A binder to this site on 7,8-dihydroneopterin aldolase from Chitinophagaceae faced a mixed chemical problem: exposed aromatic and aliphatic side chains lay among charged residues and backbone groups, which are costly to strip of water without a polar partner. All target–binder complexes described here were modelled, and every outcome was predicted from them rather than measured.

Target sequence: MFSIELKNLRFFSAHGIYEEERVLGNLYCVNCTVAFPEPEGIIERIEDTVNYQRIFEIIRDRMNNPTPLLETVCMNIGKDIQESFPQLKSIRLSIEKEHPPVEGFEGVFCVTWNKEYQ

Starting antibody Fv: VH: QVQLQQSGPGLVKPSQTLSLTCAISGDSITSDYPFWNWIRQSPSRGLEWLGRIEVKSEDGNDYALSVKSRITINPDTSKNQFSLQLNSVTPEDTAVYYCARPGGDNIPLLLIWGQGTLVTVSS VL: DIQMTQSPSSLSASVGDRVTITCRASQTIKYYVAWYQQKPGKAPKLLIYAADFLQSGVPSRFSGSGSGTDFTLTISSLQPEDFATYYCQQLGSRSTFGQGTKVEIK

In silico complex, binder last:
């Protein structure tokens, strides 16, 4: 079983339901882990593995599309990744909003999406 | 591609109303997230943000305090345009005026600017 | 309103020089700052947003840094097309701009 991780992907995006979020934007940190079975033989070609550049492009395109709920962004990224790589056994995706505009909130808000496939 | 094309008179007399129009192509003024902005630039004050509107929100308008009593920004959805009106102008309102909006790909910053219109306030 | 103070107001530099421009906010603005380049007769062009994010299509010799009240735009190796005026902008409520920094050929 191989696991490929894209760690600490930084985005500045206008996700959220508040006007301040649409006007000002927020910092986001995205982490993505995918797992897939070992192929027979040594991996020597890109079609024998999962292309992390394509995973990044999927994440980037969705993060660049302002969306009210981070849960929606996670679900759409996950669906797009699975469609591009149907061999995946699992996808773990987290999107962290670094400065939630909530009164008294001094921390981060994170949505984590986990999916396993047969 | 989104483009902003400005029009309006380049000379306005003191005490009159400055009126400019920004025509939008390649996007709709009723888009879900853009704020439509006016900015001006003069040698004495530099760049000044004047205000913005959000067409889909009745509370989406905001204006700079320095002009709040004199400024109006209005959409015209049938023409895909928005306008600036600044009442009771003085020579201190002489500037290059720009319309601007954020980028269409989730950047809330002034990425797309009109060509600029020099407006001179003089007798 | 939040005041943005740029320094220097102008500087002279040669091609290949490392250029640093600073901007200070009158109160904390976290990372809500942008940097623009403007050439005569043109609208400002966005270079850097959210303090250190490089706008698409902007050369990698441009970089931004800072948080809170103190911010810096750096050009690592000045090119002939970089002679222009540079502005910082705070992106909070009722946005404001710095006074500008003119970068001239020595």
């Amino acid at each position: 079983m191989f696991s490929i991780e894209l760690k600490n992907l930084r985005f500045f995006s206008a996700h959220g339901i508040y006007e301040e979020e649409r006007v000002l934007g927020n910092l986001y940190c995205v982490n993505c882990t995918v797992a897939f079975p070992e192929p027979e033989g040594i991996i020597e070609r890109i079609e024998d593995t999962v292309n992390y550049q394509r995973i990044f492009e999927i994440i980037r395109d969705r993060m660049n599309n302002p969306t009210p709920l981070l849960e929606t962004v996670c679900m759409n990224i996950g669906k797009d990744i699975q469609e591009s790589f149907p061999q995946l056994k699992s996808i773990r995706l987290s999107i962290e909003k670094e400065h939630p505009p909530v009164e008294g909130f001094e921390g981060v808000f994170c949505v984590t999406w986990n999916k396993e496939y047969q | 591609q989104v483009q902003l094309q400005q029009s309006g008179p380049g000379l306005v007399k003191p005490s009159q109303t400055l009126s400019l129009t920004c025509a939008i192509s390649g996007d709709s003024i009723t888009s879900d997230y853009p704020f439509w902005n006016w900015i001006r630039q003069s040698p004495s004050r530099g760049l000044e943000w004047l205000g913005r509107i959000e067409v889909k929100s009745e509370d989406g308008n905001d204006y700079a305090l320095s002009v709040k009593s004199r400024i109006t920004i209005n959409p015209d959805t049938s023409k895909n345009q928005f306008s600036l009106q600044l009442n009771s102008v003085t020579p201190e309102d002489t500037a290059v005026y720009y319309c601007a909006r954020p980028g269409g790909d989730n950047i809330p910053l002034l990425l797309i600017w009109g060509q600029g219109t020099l407006v001179t306030v003089s007798s | 309103d939040i005041q943005m103070t740029q320094s220097p107001s102008s500087l002279s530099a040669s091609v290949g020089d490392r250029v640093t421009i600073t901007c200070r906010a009158s109160q904390t603005i976290k990372y809500y700052v942008a940097w623009y380049q403007q050439k005569p007769g043109k609208a400002p062009k966005l270079l850097i947003y959210a303090a250190d994010f490089l706008q698409s299509g902007v050369p990698s010799r441009f970089s931004g840094s800072g948080s809170g009240t103190d911010f810096t735009l750096t050009i690592s190796s000045l090119q002939p097309e970089d002679f222009a005026t540079y502005y910082c902008q705070q992106l909070g409520s009722r946005s404001t701009f710095g006074q500008g920094t003119k970068v001239e050929i020595k």

Residues were numbered sequentially along each chain, and binder residues are marked VH or VL. Initially, VH Pro108 and several VL side chains, mostly aromatic, surrounded Phe12 on a target strand, while salt bridges engaged target Arg10 and Arg22. Each variant was built from and compared with the incumbent, the best design up to that point.

## Variant 1

VH Asp59 to Thr and VH Gly60 to Tyr replaced CDR-H2 residues that grazed target Glu19, while VL Tyr49 to Arg replaced a framework ring resting on target Phe12. The modelled interface deteriorated severely, and the incumbent was kept. No reliable pose emerged. A charge beside the Phe12 ring may have been costly, but its effect was not isolated.

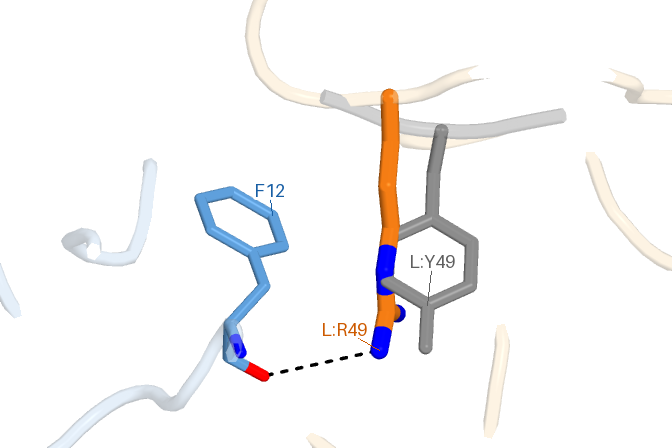
VL Tyr49 to Arg beside target Phe12, with the old side chain in gray, the new one in orange and the target in blue. Here and below, any dashes link polar atoms that lie close in one sampled model; the text goes by what most predictions agree on, which may be fewer bonds.

## Variant 2

VL Tyr32 to Phe altered a CDR-L1 residue that lay against target Phe12 and Leu24 and hydrogen-bonded to the Gly25 backbone. VL Asp52 to Gly, in CDR-L2, removed the salt-bridge partner of target Arg10. The pair was predicted to destabilize the complex and was dropped. The binder could not be placed confidently, plausibly because the missing hydroxyl and carboxylate had helped to orient it.

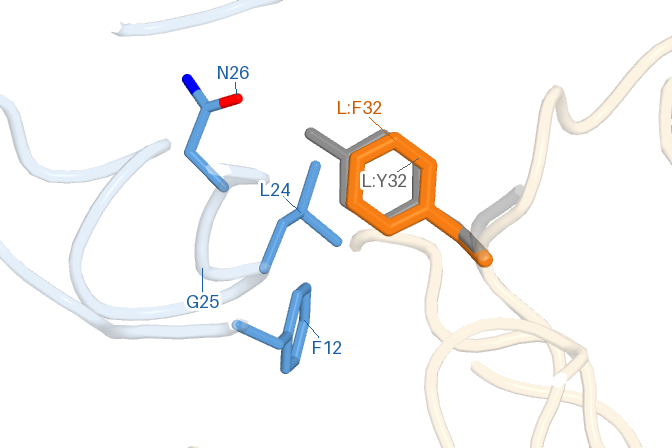
VL Tyr32 to Phe with target Phe12, Leu24, Gly25 and Asn26.

## Variant 3

VH Asp105 to Glu and VL Leu91 to Met changed residues that skimmed target Asn64 and Leu24, respectively, and VL Ala50 to Gly removed a methyl group from against target Phe12. The set was predicted to be tolerated, without displacing the incumbent. All three new residues made only faint contact, and VH Asn106 gained a hydrogen bond to the target Asn64 backbone, perhaps offsetting the reduced packing.

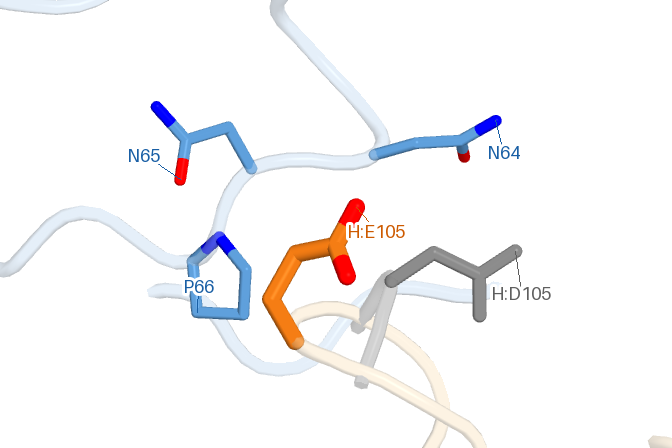
VH Asp105 to Glu near target Asn64, Asn65 and Pro66.

## Variant 4

VH Tyr33 to Leu and VH Phe35 to Leu replaced CDR-H1 rings, the first lying on target Pro66 and the second on Arg22 and Val23. VL Phe53 to Ile replaced a CDR-L2 ring spanning target Arg10, Phe11, Phe12 and Leu27. Computed binding went down sharply, and the set was discarded. No dependable pose was found. The smaller, branched side chains probably could not reproduce the broad packing of flat rings.

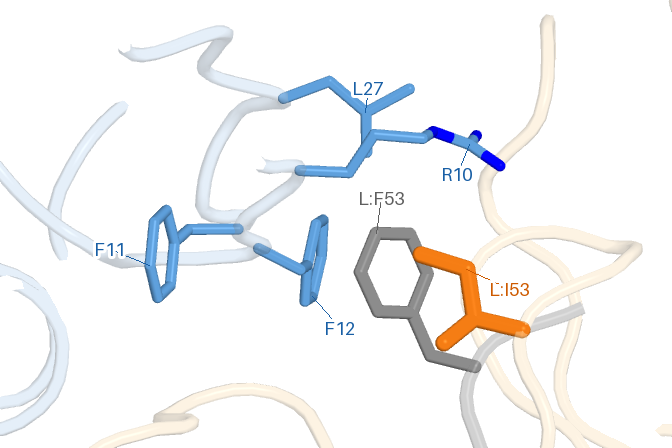
VL Phe53 to Ile with target Arg10, Phe11, Phe12 and Leu27.

## Variant 5

VH Glu54 to Tyr replaced the CDR-H2 salt-bridge partner of target Arg22. VH Asn106 to Gly altered a CDR-H3 residue that leaned on target Asn64 and shared a backbone hydrogen bond with it. The modelled interface improved, and this variant became the incumbent. VH Gly106 bonded backbone to backbone with both Ala14 and Asn64 of the target, whereas VH Tyr54 only brushed Glu19. VH Tyr33 and VH Pro108 gained packing on target Ala14, the latter leaving Val23. Glycine's flexibility may have let the loop settle closer, although neither substitution was tested alone.

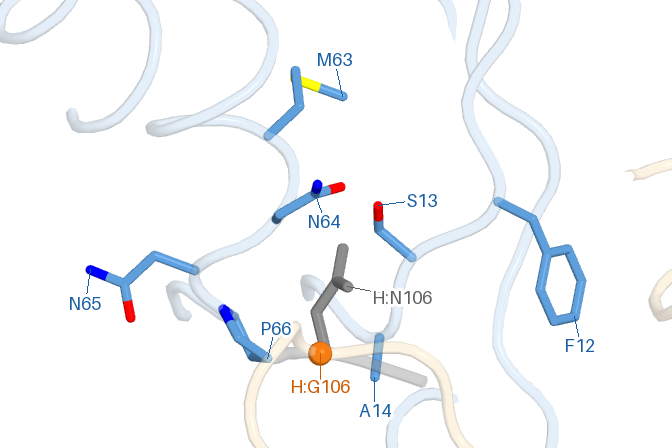
VH Asn106 to Gly among target residues including Phe12, Ala14 and Asn64.

## Variant 6

VH Pro108 to Phe, VL Tyr32 to Thr and VL Ala50 to Val all changed residues packed against target Phe12. The proline also met target Ala14, and the tyrosine Leu24 and Gly25. The combination was predicted to be highly damaging and was rejected. With no trustworthy pose, the cause could only be inferred: two larger side chains may have crowded Phe12, while threonine lacked tyrosine's reach.

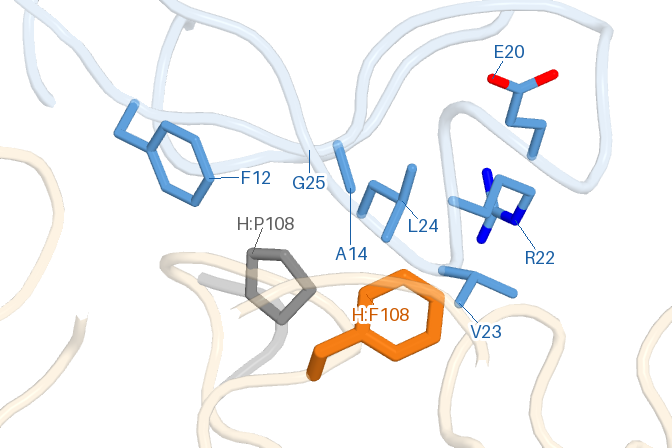
VH Pro108 to Phe, superimposed on the earlier design's pose, with target residues including Phe12, Ala14 and Val23.

## Variant 7

VH Asp105 to Leu changed a marginal neighbour of target Asn64, and VL Asp52 to Gln neutralized the partner of target Arg10. Computed binding fell steeply, so the incumbent stood. VH Leu105 packed against Asn64, and VH Tyr33 and VH Tyr54 against target Arg22, but VL Gln52 held no lasting contact and VL Phe53 lost target Phe12. Together with variant 2, this suggested that the salt bridge helped to seat CDR-L2.

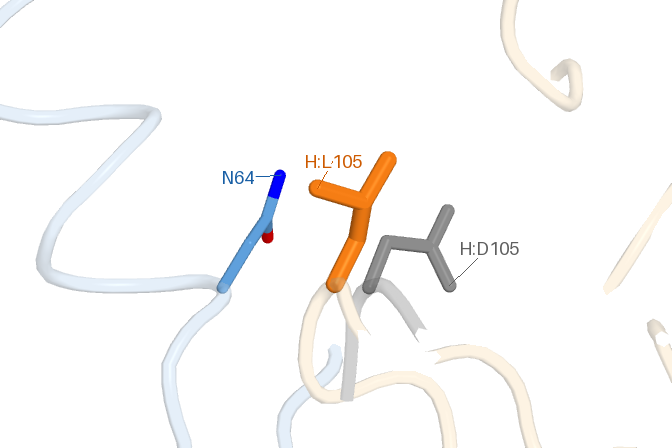
VH Asp105 to Leu beside target Asn64.

## Variant 8

VH Asp32 to Ile, VH Ile107 to Pro and VL Ser93 to Arg replaced residues in light contact with target Arg22, Phe12 and Leu24, respectively. They were predicted to stabilize the complex and were carried forward. VH Pro107 packed against target Phe12, VL Arg93 grazed Glu20 and Leu24, and VH Ile32 had no persistent partner. VH Pro108 regained target Val23, and the VH Gly60 backbone hydrogen-bonded to target Glu19, which lost its packing with VH Asp59. Consecutive prolines may have stiffened CDR-H3 in a suitable shape, but the gain belonged to the whole set.

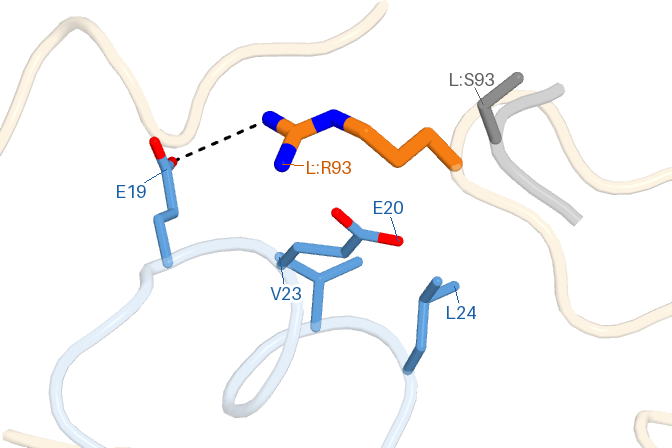
VL Ser93 to Arg with target Glu19, Glu20, Val23 and Leu24.

## Variant 9

VH Lys56 to Ser changed a CDR-H2 residue without regular target contact, and VH Leu109 to Val shortened a CDR-H3 residue at the edge of target Phe12. Computed binding went up, making this the incumbent. The serine remained unengaged and the valine peripheral, so the contacts did not explain the gain.

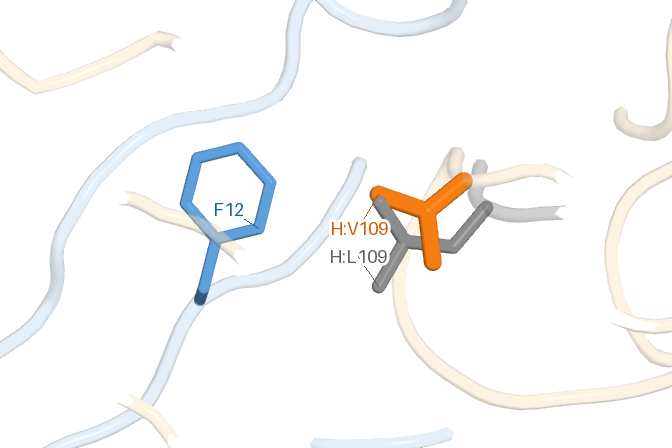
VH Leu109 to Val near target Phe12.

## Variant 10

VH Leu111 to Arg altered a CDR-H3 position with no consistent target contact, and VL Lys30 to Arg a CDR-L1 residue that just reached target His99. Computed binding was essentially unchanged, and neither was retained. VH Arg111 found no partner, while VL Arg30 packed against His99 and hydrogen-bonded to it, possibly only repaying the cost of displacing water.

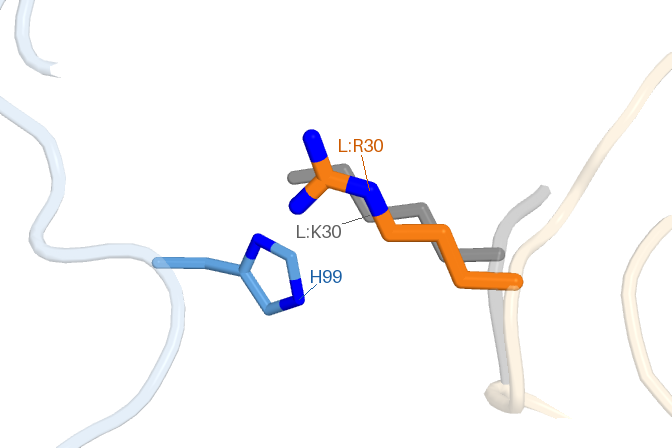
VL Lys30 to Arg beside target His99.

## Variant 11

VH Gly60 to Lys, at a position by then lacking steady target contact, accompanied VL Lys30 to Arg at the fringe of target His99. The pair was predicted to be tolerated, and the incumbent remained. VL Arg30 again lay against His99. VH Lys60 packed against target Glu19, which lost both a hydrogen bond from VH Ser57 and the nearby like charge of VH Asp59. These effects may have cancelled.

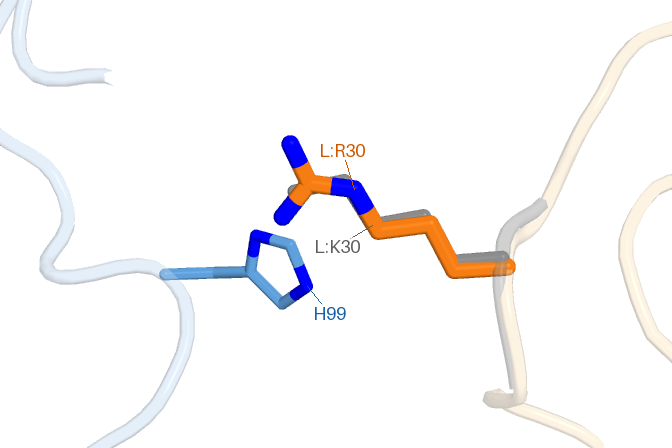
Target His99 and the substitution of VL Lys30 to Arg.

## Variant 12

VH Pro107 to Asp and VH Pro108 to Val replaced the prolines on target Phe12, the second of which also covered Ala14, Val23 and Gly25. The modelled interface deteriorated, and the prolines stayed. VH Asp107 met target Pro66 instead, and VH Val108 kept only Phe12 and Ala14. New packing of VH Tyr33 on target Thr67 and Pro68, and of VH Asp105 on Asn64, suggested a shift toward that target loop which did not repay the lost nonpolar contact.

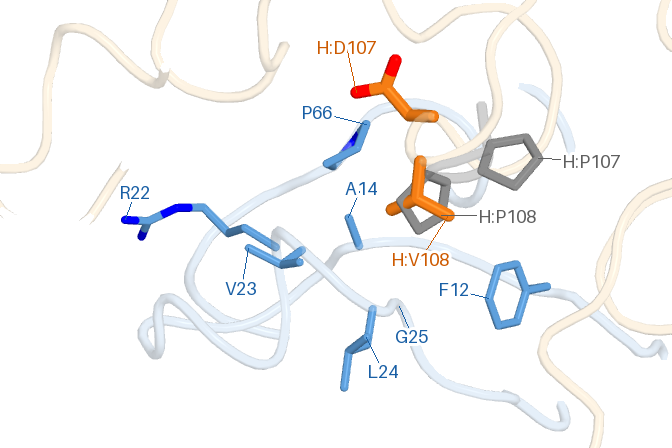
VH Pro107 to Asp and VH Pro108 to Val with target residues including Phe12, Ala14, Val23 and Pro66.

## Variant 13

VH Gly60 to Lys, again replacing an unengaged residue, was paired with VH Asp105 to Asn at the margin of target Asn64. The modelled interface was neither better nor worse, and the pair was set aside. VH Asn105 packed against target Asn65, while VH Lys60 skimmed target Glu19, which lost its bond to VH Ser57. The exchange was apparently an even one.

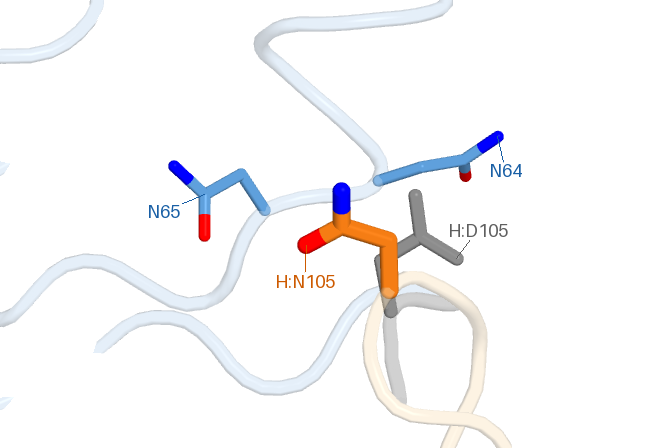
VH Asp105 to Asn with target Asn64 and Asn65.

## Variant 14

VH Thr30 to Ser, in CDR-H1, and VH Gly60 to Lys changed two residues without sustained target contact. Computed binding held level, leaving the incumbent in place. VH Ser30 stayed unengaged and VH Lys60 lay against target Glu19. Three neutral variants containing this lysine suggested that an opposite charge here added little.

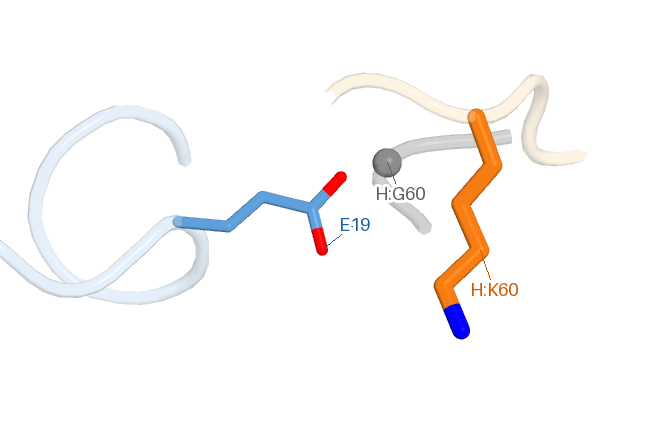
VH Gly60 to Lys beside target Glu19.

## Variant 15

VH Gly106 to Asn restored the starting residue where the backbone bonded to target Asn64, and VL Phe53 to Ile replaced the ring over target Arg10, Phe11, Phe12 and Leu27. The pair was predicted to destabilize the complex greatly and was not kept. VH Asn106 only brushed target Phe12, and VL Ile53 only Arg10 and Leu27. VH Pro108 lost target Ala14 and Gly25, and VH Tyr54 lost Glu19. Asparagine had supported the backbone bond in the starting design, whereas the isoleucine also appeared in variant 4, so the missing ring probably contributed.

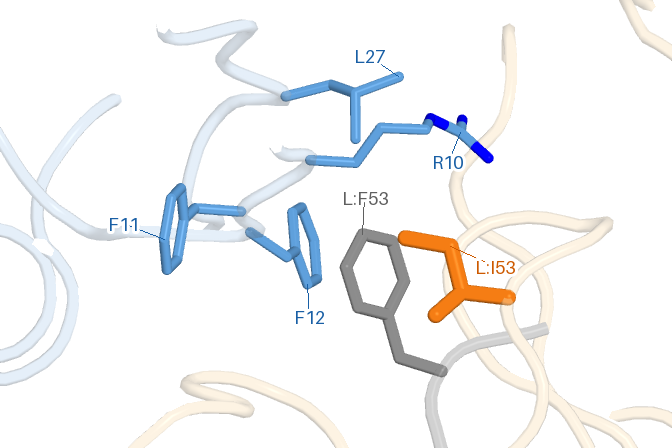
VL Phe53 to Ile alongside target Arg10, Phe11, Phe12 and Leu27.

## Final design and site preferences

Variant 9 was the best overall, with computed binding far above that of the starting design. It combined the substitutions of variants 5, 8 and 9 in a confidently modelled interface.

Final Fv: VH: QVQLQQSGPGLVKPSQTLSLTCAISGDSITSIYPFWNWIRQSPSRGLEWLGRIYVSSEDGNDYALSVKSRITINPDTSKNQFSLQLNSVTPEDTAVYYCARPGGDGPPVLLIWGQGTLVTVSS VL: DIQMTQSPSSLSASVGDRVTITCRASQTIKYYVAWYQQKPGKAPKLLIYAADFLQSGVPSRFSGSGSGTDFTLTISSLQPEDFATYYCQQLGRRSTFGQGTKVEIK

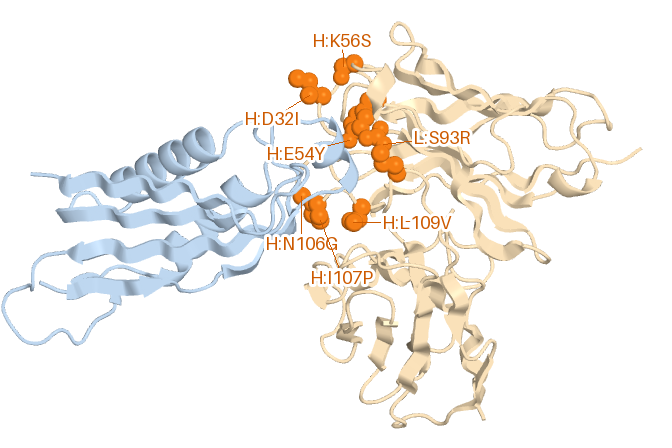
The final complex, with the target in pale blue, the binder in pale orange and side chains differing from the start as orange spheres.

The predictions favored enclosing target Phe12 with aromatic rings (VL Tyr31, Tyr32, Tyr49 and Phe53), a small residue at VL position 50, and prolines at VH positions 107 and 108. Around this core they favored a carboxylate at VL position 52 for target Arg10, a hydrogen bond from VL Tyr32 to target Gly25, and VH Gly106 against the backbone of target Asn64. Further rings at VH Tyr33, Phe35 and Tyr54 covered target Pro66 and the helical Glu19, Arg22 and Val23.

Because substitutions were always tested in groups, these preferences remained inferences. The predictions disfavored variants that traded interface rings for non-aromatic side chains, added bulk around target Phe12, replaced the proline pair or left target Arg10 unpaired. Extra peripheral contacts from VH Lys60 or VL Arg30 brought no predicted advantage.